# Designing a Two-Helix Binder for a Helical, Charge-Lined Surface

The target was an HTH HARE-type domain-containing protein from Verrucomicrobiota. The chemical problem was a mixed surface: greasy side chains ran along the target's helices, with basic and acidic ones set closely among them. A binder had to cover the grease while placing its own charges opposite the right partners.

The binder was a small protein of 79 residues, built mainly from two helices. All structures and binding effects described here were computed, not measured in an experiment. At each step, several mutations were made together on the current lead, which was replaced only when the new variant ranked better.

Target sequence: MKLTDVNKYVALREALANEKTALEARLAAINAALEGKAPAVAAKPGPKPGVRRRGKRAKNEMSMKEAVVKALAAKPLSRTELLQAVLKLGYKFTAKNPLNSLSTLLYSDKSIKNTDGKFAVGK

Starting binder, the first current lead: SEEEIEREYERLMRKPDDTIEDIKDFRRIFREIADEIESGNSPYAYEKLEKLKSLKREIDKALEELDRLILRLYRLALQ

In the starting model, binder helix 1 set Ile20, Ile23 and Phe30 against target Leu12, Leu16, Leu23 and Leu27. Binder helix 2 laid Leu63 and Ile70 beside target Arg13, and Tyr74 on target Leu3 and Val6. Salt bridges, which are contacts between opposite charges, framed this core: binder Glu38 with target Arg26, Lys56 with Glu24, and Asp60 with Lys20.

## Step 1: A34L, E38K and D67N

These mutations changed two positions on helix 1 and one on helix 2. The predicted effect was strongly negative, so the lead stayed. Binder Ala34 had packed on target Arg26, Glu38 had paired with Arg26 and covered Ile30, and Asp67 had paired with Arg13. The model could not place the variant reliably, so its new contacts are unknown. One likely problem was Lys38, which would bring a positive charge towards positive Arg26.

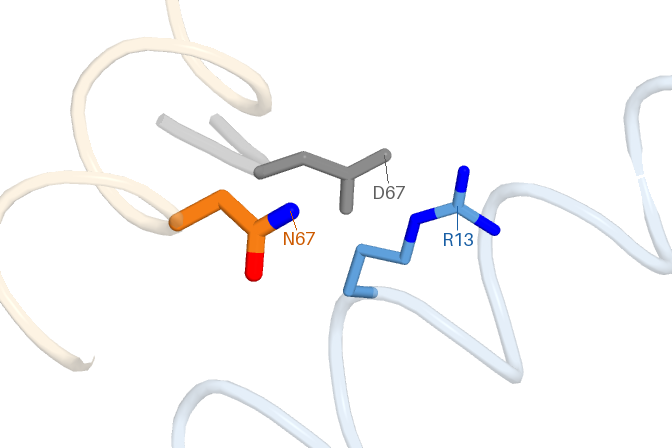
Close-up of D67N laid onto the earlier design's pose, with the old side chain gray, the new one orange and target Arg13 blue. Throughout, dashed lines are the polar contacts of just the one model drawn; the discussion ignores those that don't recur across predictions.

## Step 2: R27Q, D60E and Y74W

The variant ranked far worse than the current lead, which was kept. In the lead, binder Arg27 on helix 1 lay against target Glu19 and Leu23. On helix 2, Asp60 paired with target Lys20, close to the like charge of Glu24, and Tyr74 packed on Leu3 and Val6. No dependable placement emerged for the variant. D60E kept the charge and Y74W kept an aromatic ring, so the old contacts do not explain so large a loss.

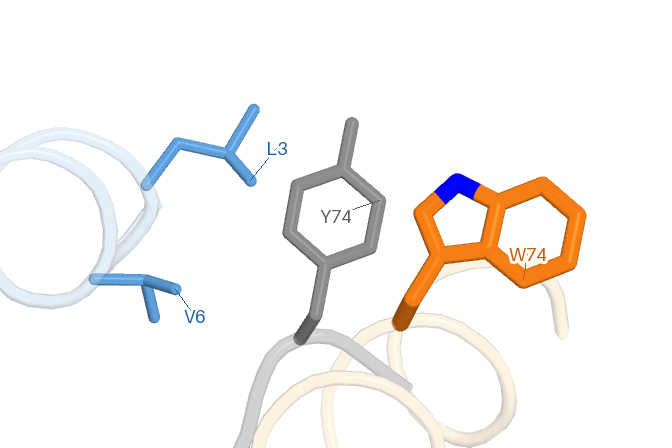
Close-up of Y74W laid onto the earlier design's pose, with target Leu3 and Val6 drawn.

## Step 3: P16W, F26Y and E38Y

All three mutations lay on helix 1, and together they had a strongly negative predicted effect. The lead did not change. Binder Pro16 had packed on target Tyr9, Phe26 had no steady contact, and Glu38 had served both target Arg26 and Ile30. The variant's interface could not be modelled with confidence. Tyr38 has no negative charge to offer Arg26, which may have contributed.

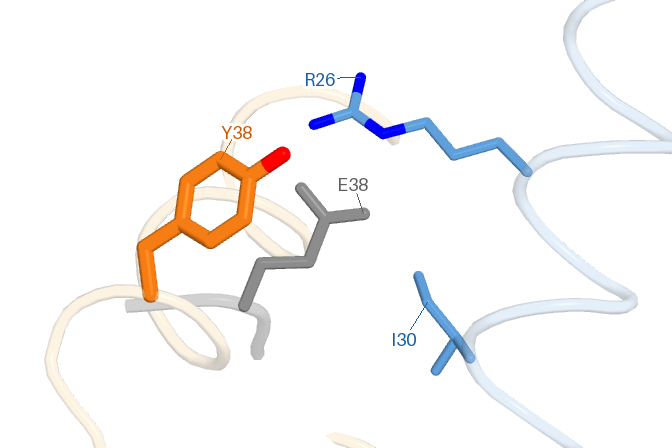
Close-up of E38Y laid onto the earlier design's pose, with target Arg26 and Ile30 drawn.

## Step 4: I23Y, F30M and L78F

Again the variant ranked far worse, and the lead was retained. Binder Ile23 and Phe30, on helix 1, had covered target Leu16 and the Leu23–Leu27 pair respectively, while Leu78, near the end of helix 2, had rested on target Leu3. The modelled pose was too uncertain to show what replaced these contacts. All three new side chains were still largely greasy, so the contacts leave the result unexplained.

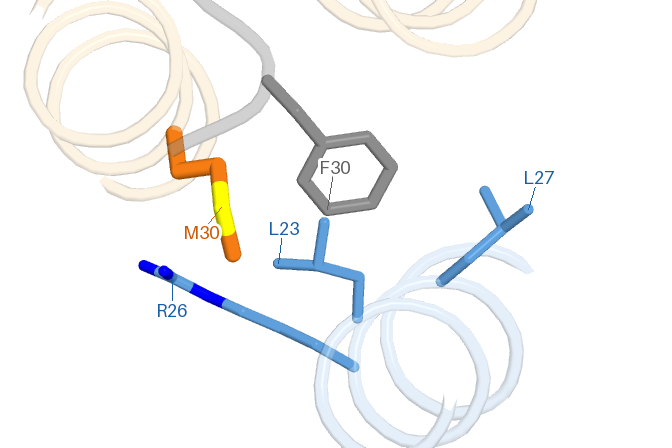
Close-up of F30M laid onto the earlier design's pose, with target Leu23, Arg26 and Leu27 drawn.

## Step 5: D25L, F30V and Y74W

This combination had a strongly negative predicted effect and was not carried forward. Binder Asp25 on helix 1 had made no steady contact. Phe30 had covered target Leu23 and Leu27, and Tyr74 on helix 2 had covered Leu3 and Val6. The variant's own contacts could not be resolved. Valine is much smaller than phenylalanine, so poorer cover over the two leucines is a reasonable inference.

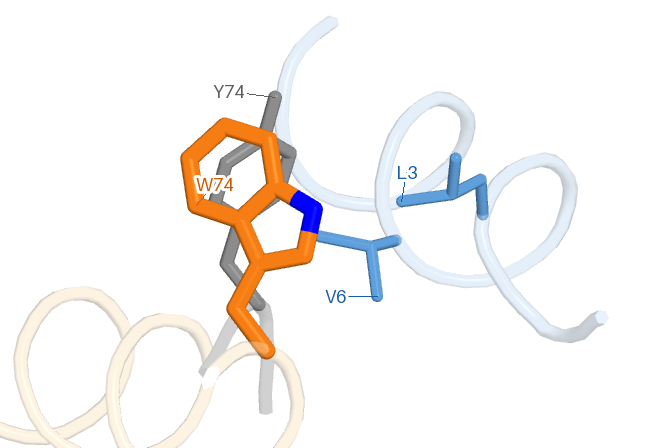
Close-up of Y74W laid onto the earlier design's pose, with target Leu3 and Val6 drawn.

## Step 6: E38R, I70Y and L73Y

The variant ranked far worse, leaving the lead as it was. On helix 2, binder Ile70 had packed among target Tyr9, Val10 and Arg13, with Leu73 also on Tyr9. On helix 1, Glu38 had paired with target Arg26. No trustworthy pose was found for the replacements. Arg38 would put like charges near each other at Arg26, a plausible part of the loss.

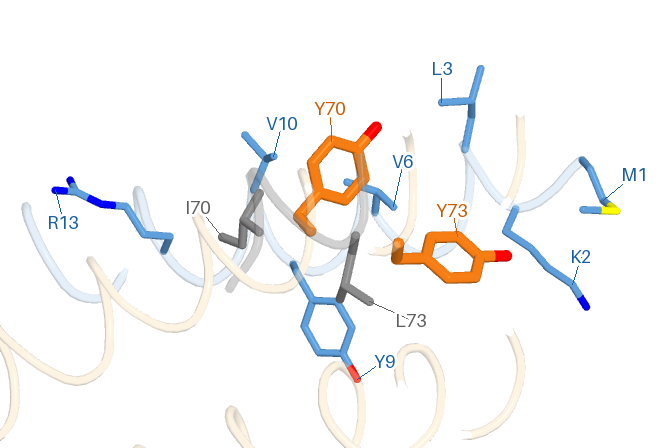
Close-up of I70Y and L73Y laid onto the earlier design's pose, with target Met1, Lys2, Leu3, Val6, Tyr9, Val10 and Arg13 drawn.

## Step 7: M13S, R27M and K61R

The predicted effect was positive, and this variant became the current lead. On helix 1, binder Met13 had only brushed target Tyr9, whereas Ser13 made a hydrogen bond to it through its backbone. Arg27 had packed on target Glu19 and Leu23; Met27 kept both and added Leu16 and Lys20. Residue 61, on helix 2, had no steady contact before or after. The pose also shifted. Methionine's greasy side chain plausibly suited the leucines, but the three mutations were not separated.

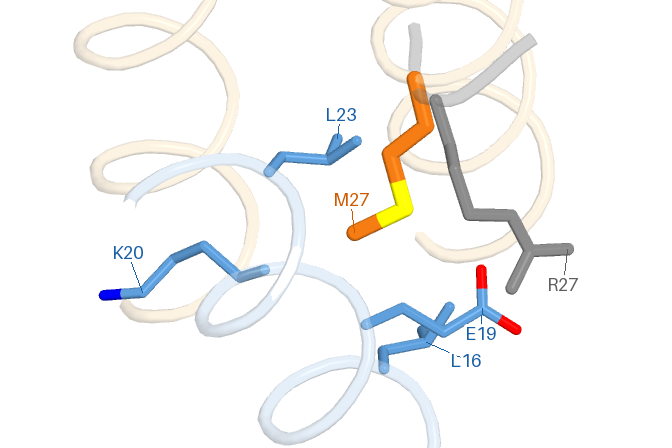
Close-up of R27M, with target Leu16, Glu19, Lys20 and Leu23 drawn.

## Step 8: S42G, I59E and I70E

This variant ranked far worse than the new lead and was dropped. Binder Ser42, in the loop, had touched nothing steadily. On helix 2, Ile59 had packed on target Lys20, and Ile70 on Tyr9, Val10 and Arg13. The replacements could not be placed with confidence. Glu70 might have attracted Arg13, but a charged group is a poor match for greasy Val10, which may have mattered more.

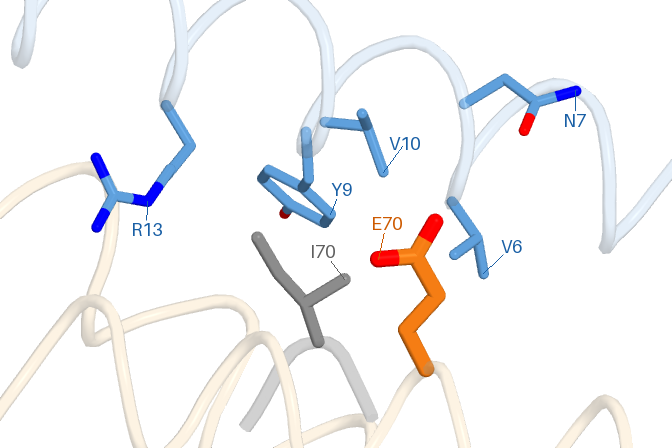
Close-up of I70E laid onto the earlier design's pose, with target Val6, Asn7, Tyr9, Val10 and Arg13 drawn.

## Step 9: Y9Q, I20Y and I37G

The three helix 1 mutations together had a strongly negative predicted effect, so the lead remained. Binder Tyr9 had packed on target Lys2 and hydrogen-bonded to its backbone. Ile20 had sat among target Tyr9, Leu12 and Leu16, and Ile37 had covered Ile30. The new arrangement was unresolved. Glycine has no side chain with which to cover Ile30, one probable weakness.

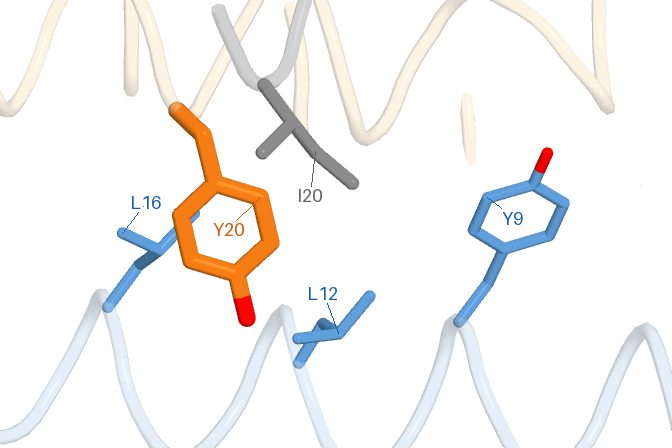
Close-up of I20Y laid onto the earlier design's pose, with target Tyr9, Leu12 and Leu16 drawn.

## Step 10: K24R, A34R and L63S

The result ranked far worse, and the lead was unchanged. On helix 1, binder Lys24 had grazed target Leu16 and Ala34 had packed on Arg26. On helix 2, Leu63 had lain against the long side chains of target Arg13 and Lys20. The model gave no firm picture of the variant. Small, polar Ser63 would offer those side chains less cover, which may have hurt.

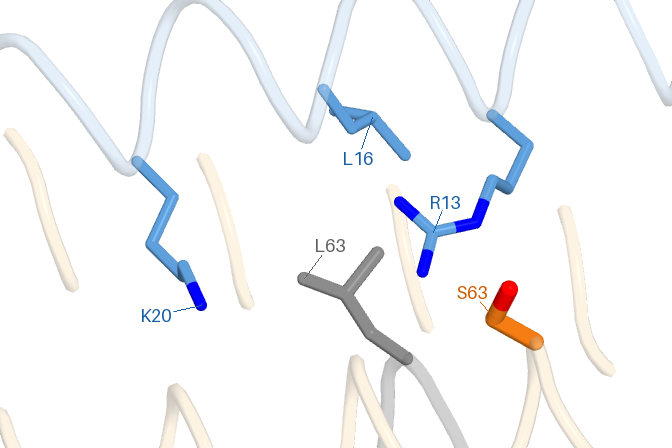
Close-up of L63S laid onto the earlier design's pose, with target Arg13, Leu16 and Lys20 drawn.

## Step 11: D17Q, F30I and E38D

These helix 1 mutations gave a variant that ranked worse, and the lead was kept. Here the new contacts could be read. Binder Gln17 still packed on target Tyr9 but lost Asp17's hydrogen bond to it. Ile30 kept target Leu23 and lost Leu27. Asp38 kept the salt bridge with Arg26 but no longer covered Ile30. The pose shifted, and binder Lys53 also left Leu27. The shorter side chains at 30 and 38 probably covered less grease.

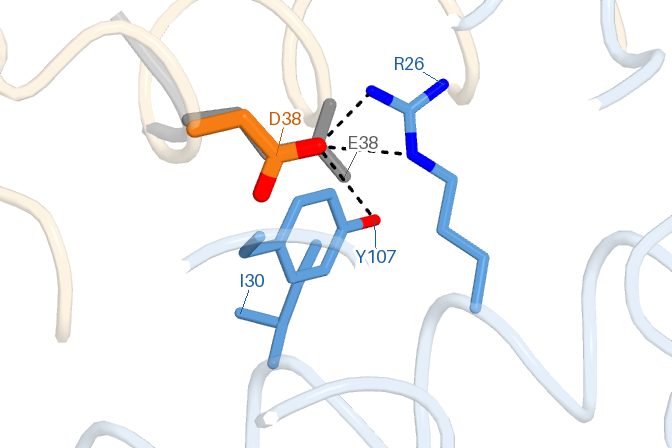
Close-up of E38D, with the old binder laid onto the new pose and target Arg26, Ile30 and Tyr107 drawn.

## Step 12: I23F, F30V and K56Y

The predicted effect was strongly negative, and the lead stayed in place. Binder Ile23 and Phe30 had covered target Leu16, Leu23 and Leu27 from helix 1. Lys56, on helix 2, had formed a salt bridge with target Glu24. The variant's contacts remained unknown. Tyr56 carries no positive charge to pair with Glu24, a likely cost.

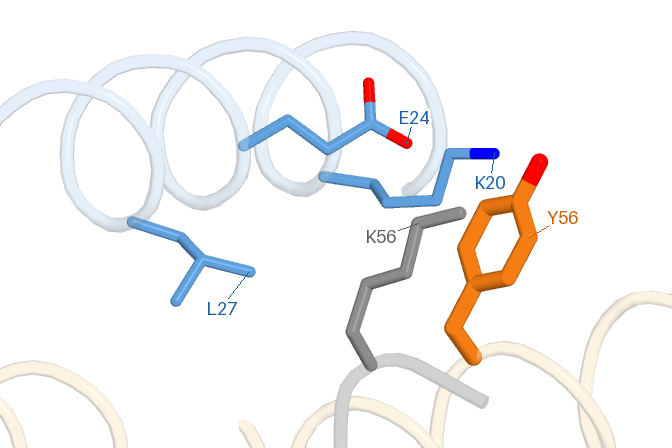
Close-up of K56Y laid onto the earlier design's pose, with target Lys20, Glu24 and Leu27 drawn.

## Step 13: K51R, E58M and L63F

This helix 2 combination ranked better and became the current lead. Residue 51 made no steady contact in either form. Binder Glu58 had also been idle, but Met58 packed on target Thr104, Tyr107 and Ser108. Phe63 kept Leu63's contacts with target Arg13 and Lys20, and added Leu16 and Ala17. As the pose shifted, binder Asp22 gained a hydrogen bond to Ser103 and packed on Tyr107, while Ala34 lost Arg26. Greater greasy cover from Met58 and Phe63 may explain the gain, though their shares are unknown.

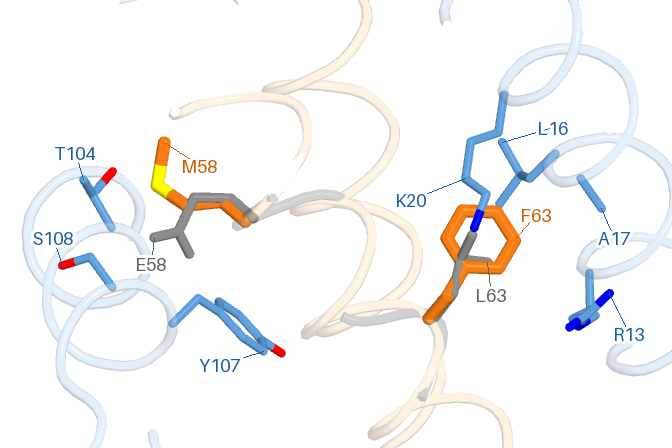
Close-up of L63F and E58M, with the old binder laid onto the new pose and target Arg13, Leu16, Ala17, Lys20, Thr104, Tyr107 and Ser108 drawn.

## Step 14: F30L, I37A and F63L

The variant ranked far worse than the current lead, which was retained. Binder Phe30 had covered target Leu23 and Leu27, and Ile37 had covered Ile30. Phe63, introduced one step earlier, had packed on Arg13, Leu16, Ala17 and Lys20. No reliable pose showed what remained. Every replacement was smaller than the residue it replaced, so lost cover is the simplest inference.

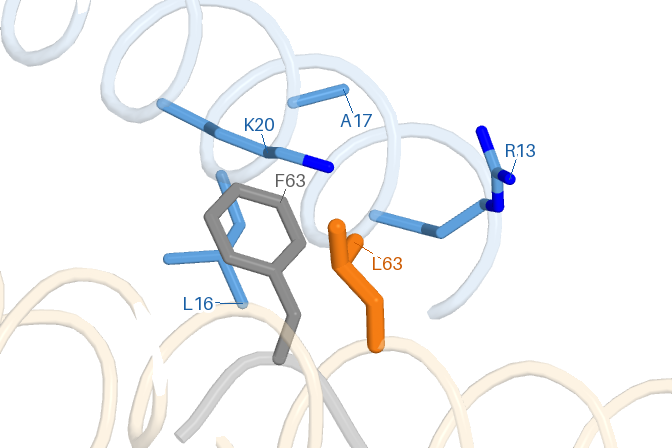
Close-up of F63L, with target Arg13, Leu16, Ala17 and Lys20 drawn.

## Step 15: P16L, L49Q and D67R

The predicted effect was neutral: the variant ranked about level, and the lead was not replaced. On helix 1, binder Leu16 packed on target Tyr9 just as Pro16 had. On helix 2, Gln49 exchanged Leu49's packing on target Asn31 for a hydrogen bond and kept Leu34. Arg67 lost Asp67's salt bridge with Arg13, as expected between like charges. Elsewhere, binder Tyr9 gained contacts with target Asp5, while Asp22 lost its hydrogen bond to Ser103. Gains and losses may have roughly cancelled.

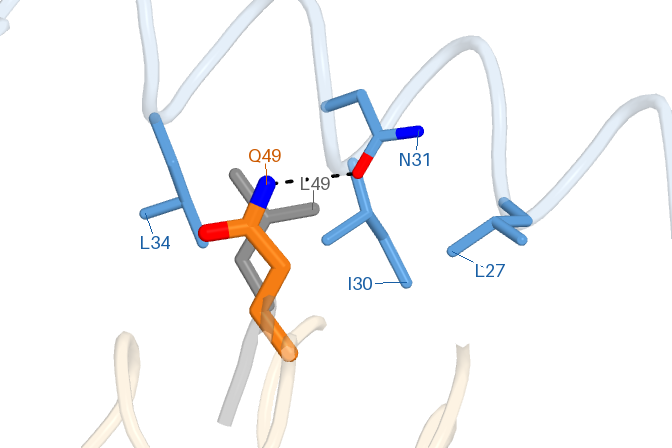
Close-up of L49Q, with target Leu27, Ile30, Asn31 and Leu34 drawn.

## Step 16: Y44G, Y46M and K56S

This set ranked worse and was not adopted. In the loop, binder Tyr44 had touched target Gly46 and Pro47; Gly44 made no steady contact. On helix 2, Met46 still packed on target Leu34 but lost Tyr46's hydrogen bond to that residue's backbone. Ser56 lost the salt bridge with Glu24 and merely grazed Leu27. The pose shifted, and binder Asp22 left Ser103 and Tyr107. Uncharged serine cannot replace lysine's pairing with Glu24, a probable contributor.

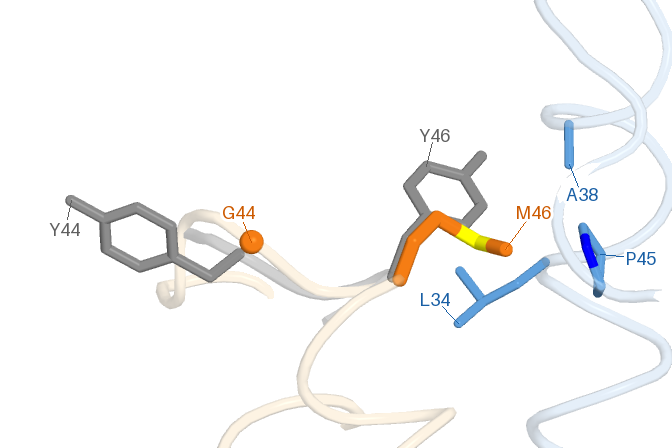
Close-up of Y46M and Y44G, with the old binder laid onto the new pose and target Leu34, Ala38 and Pro45 drawn.

## Step 17: Y44E, L69A and I70N

The predicted effect was negative, and the lead stood. Binder Glu44 lost the loop contacts of Tyr44, and Ala69 on helix 2 lost Leu69's packing on target Asp116. Asn70 only skimmed target Val6, Tyr9, Val10 and Arg13, where Ile70 had packed on the last three. The pose moved, and binder Tyr9 swapped target Lys2 for Met1. Polar asparagine was probably a weaker match for this largely greasy pocket.

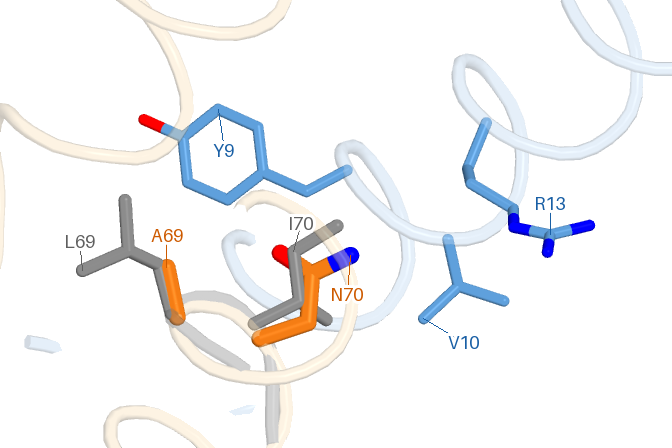
Close-up of I70N and L69A, with the old binder laid onto the new pose and target Tyr9, Val10 and Arg13 drawn.

## Step 18: K24F, A45M and D60W

The variant ranked worse, so the lead was kept. On helix 1, binder Phe24 held target Leu16 and added Leu83 and Pro98. On helix 2, Met45 packed on target Leu34, as Ala45 had. Trp60 packed on Lys20 and Glu24 but gave up Asp60's salt bridge with Lys20. The pose shifted, and binder Glu6 and Tyr9 lost target Lys2. Extra packing evidently did not make up for the changes, and the lost charge at 60 may be one reason.

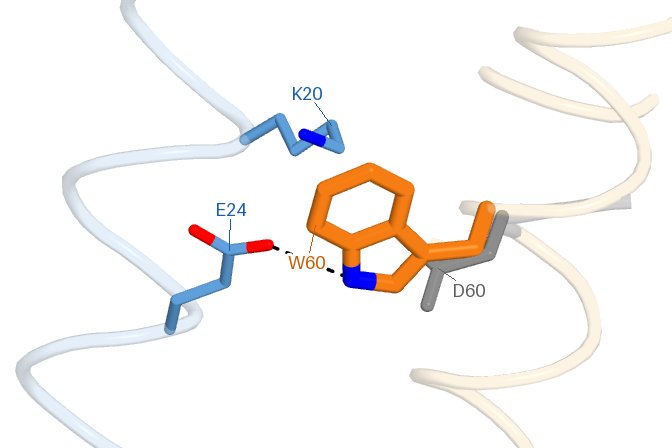
Close-up of D60W, with the old binder laid onto the new pose and target Lys20 and Glu24 drawn.

## Step 19: D18E, L49A and E65Y

The predicted effect was positive, and this variant became the lead. On helix 1, binder Glu18 lost Asp18's salt bridge with target Arg79. On helix 2, Ala49 only brushed residues that Leu49 had packed on. Glu65 had contacted target Asn114; Tyr65 packed on Tyr107, Lys113 and Asn114, and hydrogen-bonded to the backbone of Asn114. Binder Arg11 also gained a salt bridge with Asp116. The broad aromatic side chain of Tyr65 may have outweighed the losses, but no variant tested it alone.

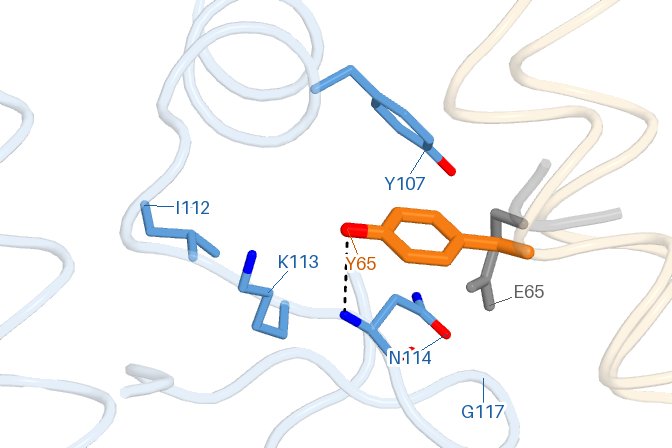
Close-up of E65Y, with target Tyr107, Ile112, Lys113, Asn114 and Gly117 drawn.

## The final design

The last lead was the best design overall, and it ranked far better than the starting binder. It combined M13S, R27M and K61R with K51R, E58M and L63F, then D18E, L49A and E65Y.

Final binder sequence: SEEEIEREYERLSRKPDETIEDIKDFMRIFREIADEIESGNSPYAYEKAERLKSLKRMIDRAFEYLDRLILRLYRLALQ

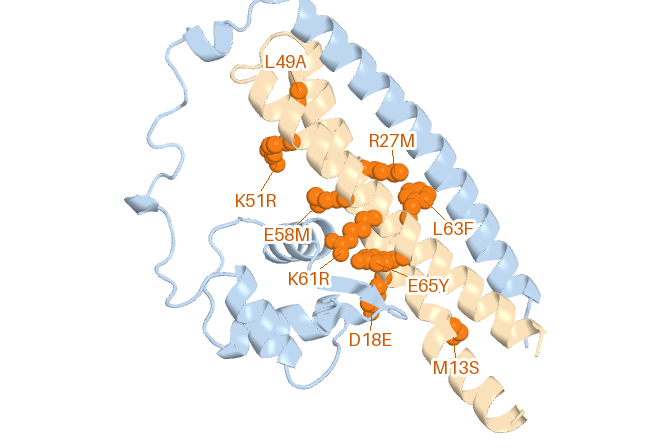
The whole final complex, with the target pale blue, the binder pale orange and the side chains that differ from the start shown as orange spheres.

## What this target wants from a binder

The predictions favored a greasy core. Binder Ile20, Ile23, Phe30 and Ile37 on helix 1, with Phe63 and Ile70 on helix 2, covered the target's helices. Every change tried at 20, 23, 30, 37 or 70 came in a set that ranked worse. At 63, phenylalanine arrived in a favorable set, while serine and a return to leucine fell in poor ones. Met27 also suited this strip.

Charges had to match their surroundings. An acid at binder 38 faced target Arg26, and glutamate also covered Ile30; lysine, arginine and tyrosine there all appeared in far worse sets. Lys56 opposite target Glu24 and Asp60 opposite Lys20 look worth keeping. The salt bridge from Asp67 to Arg13 is less clearly needed, since D67R came in a neutral set.

A second patch, around target Tyr107, favored large side chains that pack, such as binder Met58 and Tyr65. Position 49 seemed more tolerant, with glutamine in a neutral set and alanine in a favorable one.

The predictions advise against shrinking the core, putting polar or charged groups at 70, or placing positive charge near Arg26. Because mutations were always made in groups, these are patterns to test singly, not proven rules.